A nanobody against ribosomal protein L7ae, one mutation at a time

The surface this nanobody covered was made of two helices, the edge of a sheet and the adjoining loops, with hydrophobic side chains near the middle and polar ones around them. It belonged to the 50S ribosomal protein L7ae from Nitrososphaerota. All structures here were modelled, so every effect on binding should be read as a prediction, with no measurement behind it.

The target sequence was: MWIKMSKVLEQVIKDSLSTKKCKIGGIAVLRSVKDSKLIVCSESLPVDTKNKITESAKSLNIPIYNFANTSMELGRFCKKPFKISVISIDNTSDSDISGVLEEINKEDDVKHG

The starting nanobody, 119 residues long, was: QVQLVESGGGLVQAGGSLRLSCTASGRTSDLFAMAWFRQAPGKEREFLATVFLRNGSTYYMDSVKGRFTISRDKGKNTVYLQMDSLKPEDTAVYYCTANNPLDLTKKYWGQGTQVTVSS

This is the structural model for those sequences.
């Protein structure tokens, strides 16, 4: 069952792609965490790579959004003909992040588990 | 693991003021942002204000800008919502939220505090 990404996050990703202010893929993102303002991870990102990115992001205070679907769905969401396992965004403002949080926190936290 | 406890709710006359508090406990050093929401009976949950704990930046819903002020204490574990010029339509349960930077989709919620504004 899919959980739709917030409209604000969709716009943030779209803008980063059009201005080339992003990095795509586990290796590229891992090498550039310090320059990131927001990291979006799909469920398809290999666990080892996810752990390394998370460890680096924790030490640098870079926020992570865990996209609740596959790299194919994240690629489709970004309007790309290829899968995206992880994308880092270099130009997100605190205003944009506030909008993402508004949408996340507006919904009930219902877990399937 | 973080727990959030709201306080300061109650009954107040229209035109009055009220200050809500939200205290975070547990692993609070890893919190990214804290925010206030409210929900009136029969309505959707409504965003009010956010404060980012790293730099103190604040953001407000337009409809409450100028009447409500979000702030934090120097310990950075408590946030406040100062509500001025209260109206009956501000009657709601007010909720504090917080987000973990390592997964923004994982959020913490308080149990809520009731604010009732009588005419």
């Amino acid at each position: 069952m899919w959980i739709k990404m917030s409209k604000v996050l969709e716009q943030v990703i779209k803008d980063s792609l059009s201005t080339k202010k992003c990095k795509i893929g586990g290796i590229a993102v891992l090498r550039s965490v310090k320059d990131s303002k927001l990291i979006v991870c799909s469920e398809s990102l290999p666990v080892d790579t996810k752990n390394k990115i998370t460890e680096s992001a924790k030490s640098l205070n870079i926020p992570i959004y865990n996209f609740a679907n596959t790299s194919m769905e994240l690629g489709r969401f970004c309007k790309k003909p290829f899968k995206i396992s992880v994308i880092s965004i270099d130009n997100t403002s605190d205003s944009d992040i506030s909008g993402v949080l508004e949408e996340i926190n507006k919904e009930d936290d219902v877990k399937h588990g | 693991q973080v727990q959030l406890v709201e306080s300061g709710g109650g009954l107040v006359q229209a035109g009055g003021s009220l200050r809500l508090s939200c205290t975070a406990s547990g692993r609070t050093s890893d919190l990214f942002a804290m925010a206030w929401f409210r929900q009136a009976p029969g309505k959707e949950r409504e965003f009010l204000a956010t404060v980012f704990l790293r730099n103190g930046s604040t953001y407000y819903m337009d409809s409450v800008k100028g009447r409500f002020t979000i702030s934090r204490d120097k310990g950075k574990n408590t946030v406040y919502l100062q509500m001025d010029s209260l109206k009956p339509e501000d009657t709601a349960v007010y909720y504090c939220t917080a987000n973990n930077p390592l997964d923004l989709t994982k959020k913490y919620w308080g149990q809520g505090t009731q604010v009732t504004v009588s005419s």

Numbering runs sequentially along each chain, without an antibody scheme. Mutations always belong to the binder, and each mutant was built from, and compared with, the best design so far.

We began with F32I in CDR1, where the phenylalanine rested against the target's P63, I97 and L101. Predicted affinity increased, and this mutant became the best design so far. The isoleucine kept only P63, while the binder's L102 picked up the target's A57. Perhaps the smaller side chain let CDR3 settle better, but the contacts alone did not explain the gain.

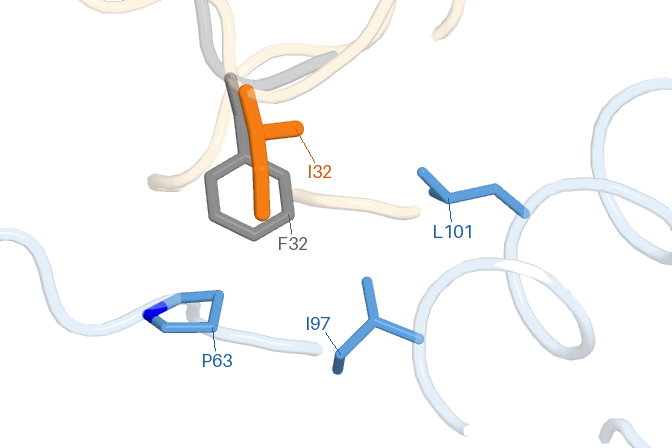
F32I beside target P63, I97 and L101, with the old side chain gray, the new one orange and target residues blue. Dashes in these pictures mark polar contacts in a single prediction; a bond that most other predictions lack is treated as absent in the text.

In CDR2, R54Q replaced an arginine that lay against the target's N61 and hydrogen bonded to it. Computed binding hardly moved, and the arginine stayed. Glutamine only grazed N61, suggesting that the original contact was worth little.

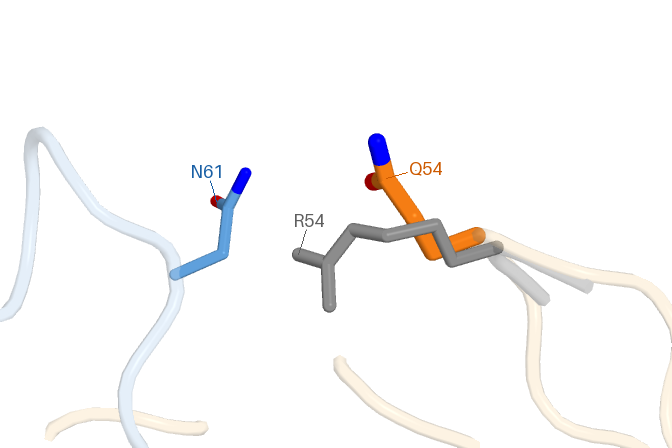
R54Q beside target N61.

Next came N99F in CDR3. The asparagine touched the target's L101 and made a hydrogen bond to its N105. The mutation was predicted to be severely damaging, and no reliable bound arrangement emerged. A phenyl ring cannot make that bond, and it may also have been too big for the space.

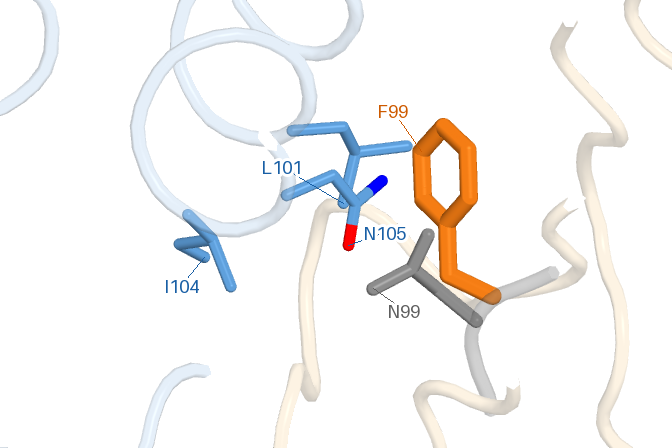
N99F laid onto the earlier design's pose, with target L101, I104 and N105.

L104W enlarged a CDR3 leucine that sat among the target's P63, Y65 and L101, its backbone hydrogen bonded to that of I64. Computed binding went down sharply. Tryptophan kept those contacts and also reached the target's L38, I97, V100 and I104, but the framework shifted, and the binder's R45 lost its salt bridge to target D108. The large ring probably filled the hollow at the expense of the overall fit.

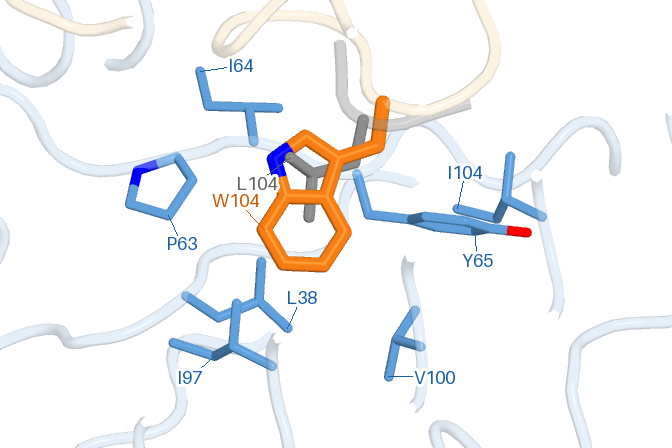
L104W among target L38, P63, I64, Y65, I97, V100 and I104.

One position back, D103L removed an aspartate that leaned on the target's N66 and hydrogen bonded to it. This mutant was far inferior by the score, and its placement on the target was uncertain. Leucine is close to aspartate in size, so the missing polar group was the likely problem.

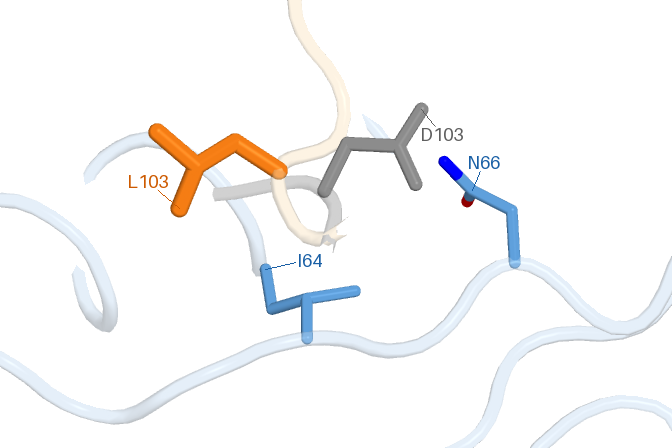
D103L near target I64 and N66.

At the base of CDR3, T97E altered a threonine that just brushed the target's N105. The change was expected to hurt a great deal. Glutamate did form a hydrogen bond to N105, but the binder's F37 came off target K106, and its Y59 came off D94 and S95. The longer side chain seemed to unsettle the surrounding interface.

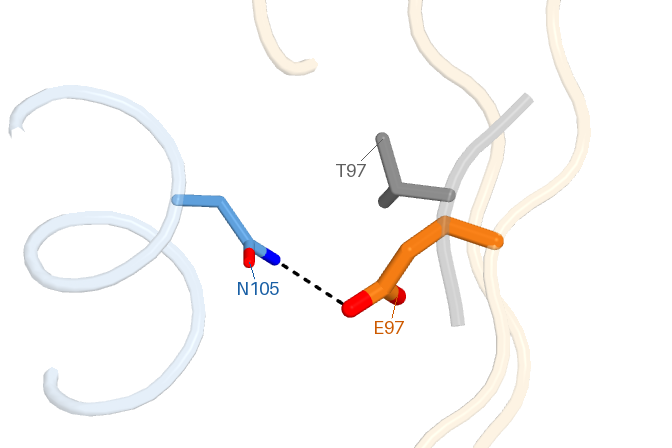
T97E beside target N105.

With Y59K we returned to CDR2, where the tyrosine covered the target's D94, S95 and S98 and bonded to the backbone of S95. Predicted affinity was essentially unchanged, so tyrosine remained. Lysine kept S98 and formed a salt bridge with target E102, while the binder's S57 bonded to D94. The new polar contacts apparently made up for the lost ring.

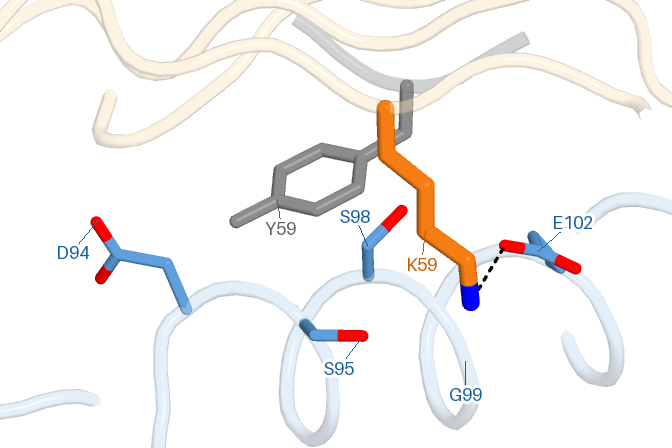
Y59K with target D94, S95, S98 and E102.

T97R put a positive charge in place of the threonine that skimmed the target's N105. Predicted affinity decreased steeply. Arginine pressed against N105 and hydrogen bonded to it, yet the binder's K107 lost its contacts with target N105 and E107, and the R45 salt bridge broke. Since both charges had fared badly, size looked like the common cause.

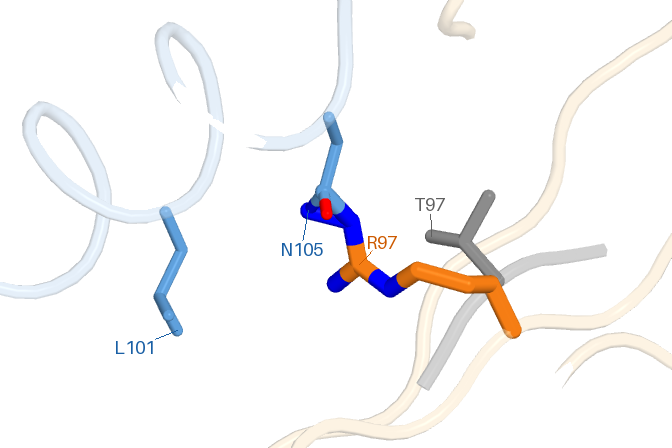
T97R near target L101 and N105.

L104F tried a phenyl ring in place of the leucine nestled against the target's P63, Y65 and L101. It was predicted to be highly damaging. The ring added target I97 and I104, but the binder's F37 and R45 lost their hold on K106 and D108. As with tryptophan, the extra bulk appeared to push the nanobody out of position.

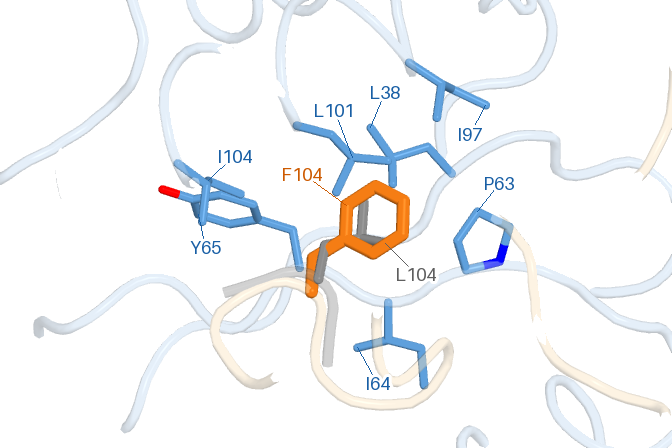
L104F among target P63, I64, Y65, I97, L101 and I104.

In CDR1, A33L extended an alanine that scarcely reached the target's L101. The mutation was predicted to be tolerated, without benefit, and was not kept. Leucine met L101 and the binder's R27 engaged target K58, while framework contacts with E102, K106 and D108 disappeared. Gains and losses may simply have cancelled.

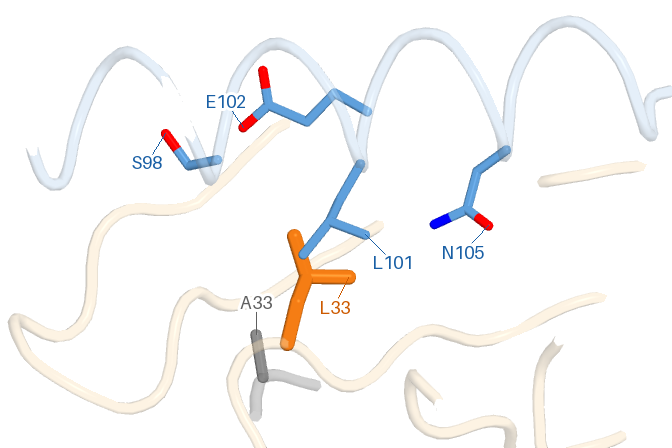
A33L facing target S98, L101, E102 and N105.

D30E lengthened another CDR1 residue, an aspartate in glancing contact with the target's K58. Computed binding stayed level, and we kept the aspartate. Glutamate found no lasting partner, as might be expected of a flexible side chain at the rim.

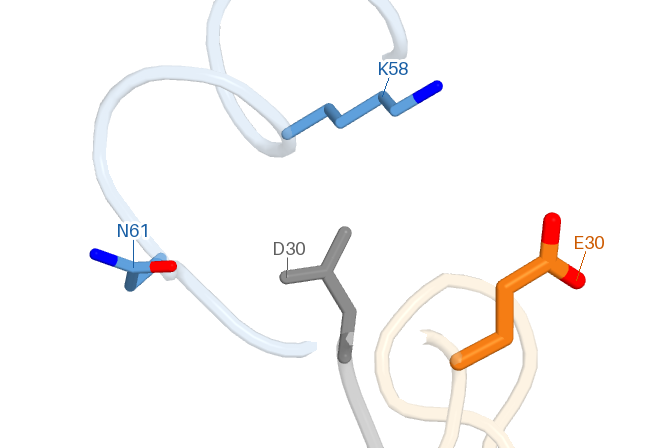
D30E near target K58 and N61.

S57D added a charge in CDR2, where the serine lay just within reach of the target's D94. The mutant was neither superior nor inferior by the score, and was set aside. It placed two negative charges close together, though surrounding water may have softened the repulsion.

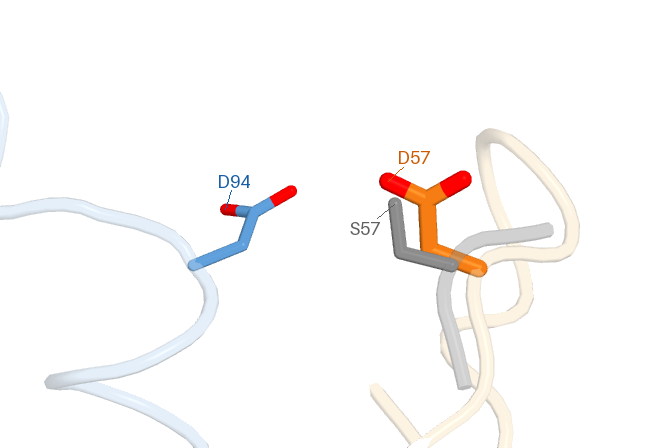
S57D beside target D94.

K107V shortened a CDR3 lysine that lay along the target's I104 and N105 and bonded to the backbone of I104 and E107. Predicted affinity held steady, and lysine was retained. Valine touched target N105 and D108, while the binder's R45 traded its salt bridge for hydrogen bonds to the target backbone. This edge of the site seemed able to rearrange at little cost.

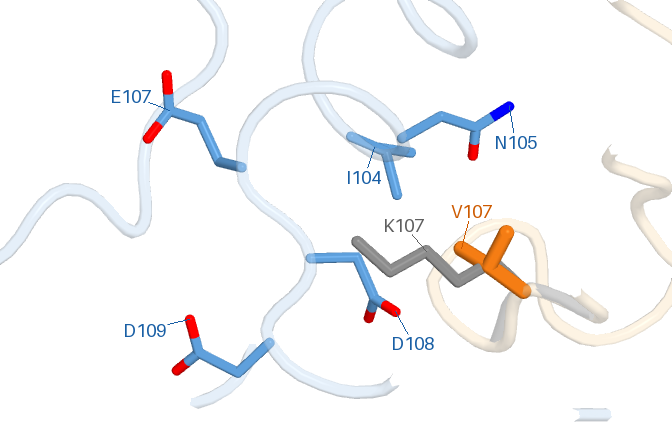
K107V with target I104, N105, E107 and D108.

P101R changed a CDR3 proline whose one contact was a backbone hydrogen bond with the target's I64. Computed binding went up, and the mutant, now carrying F32I+P101R, became the best design so far. Arginine preserved that bond and lay across target N61 and P63, although the binder's L102 left A57. No salt bridge appeared, so the benefit probably came from the added packing, or from freeing the loop of proline's constraint.

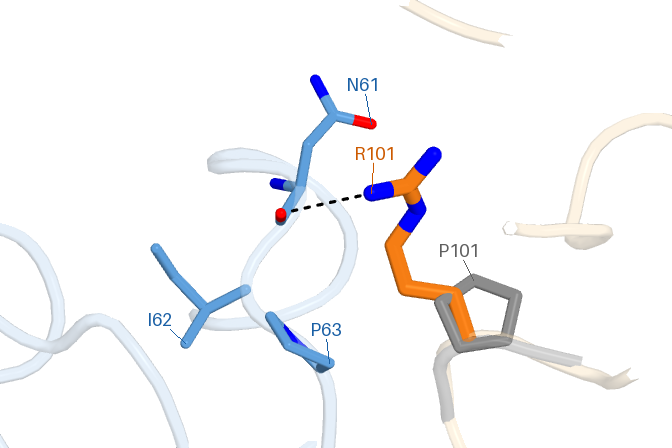
P101R beside target N61, I62 and P63.

On this new background, L104A trimmed the leucine, which now touched the target's P63, Y65, I97 and L101. The mutation was expected to hurt badly. Alanine kept only the backbone bond to I64, and framework contacts with target E102, K106 and D108 were lost. Leaving this hydrophobic hollow empty seemed as costly as overfilling it.

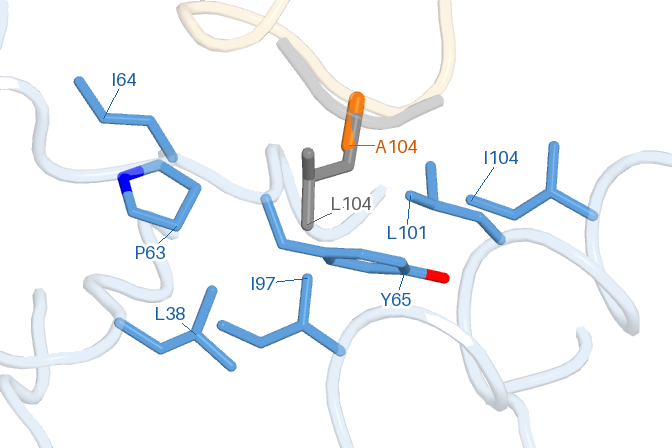
L104A among target P63, I64, Y65, I97 and L101.

N99K offered a long, charged side chain in place of the asparagine that touched the target's L101 and bonded to N105. Predicted affinity decreased drastically, and the model gave no trustworthy pose. Lysine can donate hydrogen bonds, so this result, together with phenylalanine's, pointed to a need for something compact and neutral.

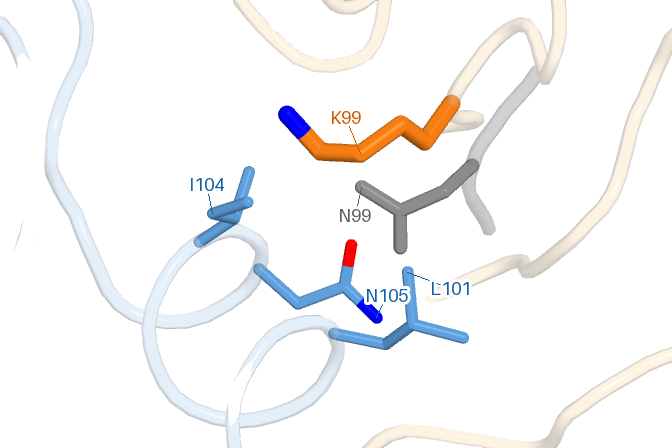
N99K near target L101, I104 and N105.

T97F brought an aromatic ring to the threonine position on the fringe of the target's N105. Computed binding went down a long way. The ring made almost no contact itself, while the binder's N99 lost its bond to N105, and F37 and R45 lost target K106 and D108. Acidic, basic and aromatic replacements had all been larger than threonine, which suggested crowding.

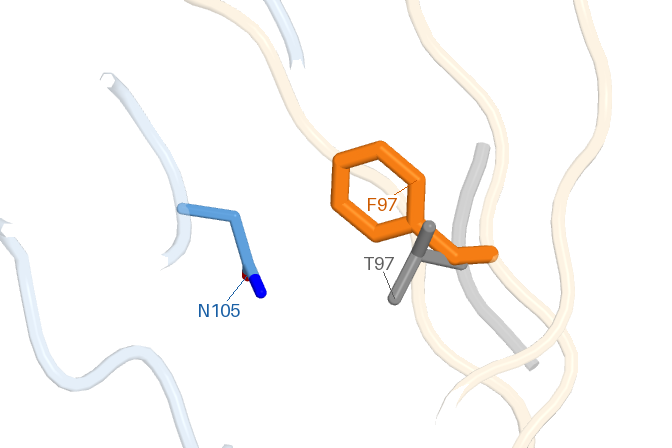
T97F beside target N105.

L104I moved the branch point of the leucine lying against the target's P63, Y65, I97 and L101. It was predicted to be tolerated but no better, so leucine stayed. Isoleucine held the backbone bond and touched target I64, Y65 and L101. Matching the volume and hydrophobicity was apparently enough.

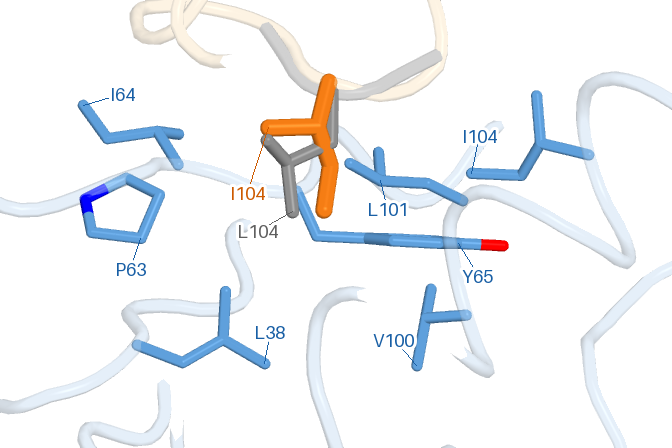
L104I among target P63, I64, Y65 and L101.

L104T put a smaller, polar residue into the same hollow, where leucine met the target's P63, Y65, I97 and L101. The mutant was inferior by the score, though less so than alanine. Threonine added a hydrogen bond to the backbone of I64 but packed only against L101. That bond presumably could not repay the lost hydrophobic contact.

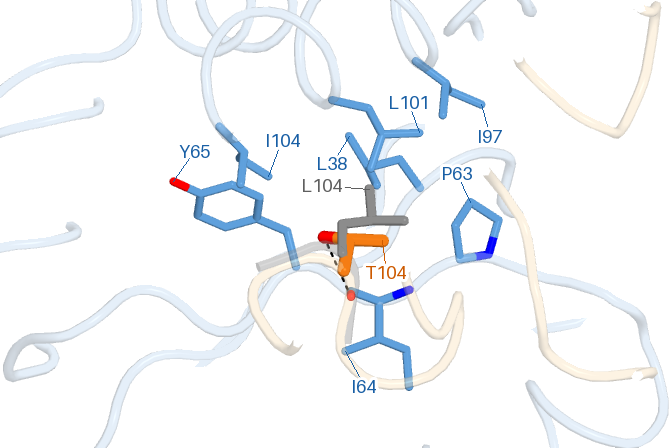
L104T among target P63, I64, Y65, I97 and L101.

The best design overall was F32I+P101R, with a confidently modelled interface and predicted binding far better than the start.

Its sequence was: QVQLVESGGGLVQAGGSLRLSCTASGRTSDLIAMAWFRQAPGKEREFLATVFLRNGSTYYMDSVKGRFTISRDKGKNTVYLQMDSLKPEDTAVYYCTANNRLDLTKKYWGQGTQVTVSS

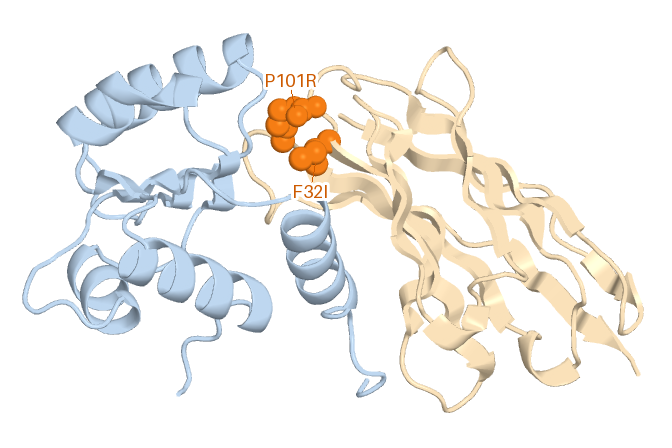
The final complex, with the target pale blue, the binder pale orange and the side chains changed by F32I+P101R as orange spheres.

So what did this target want? The predictions favored a CDR3 bonded to the backbone of target I64, with a medium-sized aliphatic residue, leucine or isoleucine, at binder position 104 against the target's Y65 and L101. They also favored short polar side chains, with the binder's N99 bonded to target N105 and its D103 to target N66. Near the target's P63, they preferred isoleucine over phenylalanine at binder position 32 and arginine over proline at 101.

Binder positions 30, 33, 54, 57, 59 and 107 each accepted the one substitution tried, without predicted gain. The changes to avoid were larger residues at binder positions 97 and 99, loss of the polar group at 103, and aromatic or undersized residues at 104. In these models, an extra contact was no help when it disturbed the fit around it.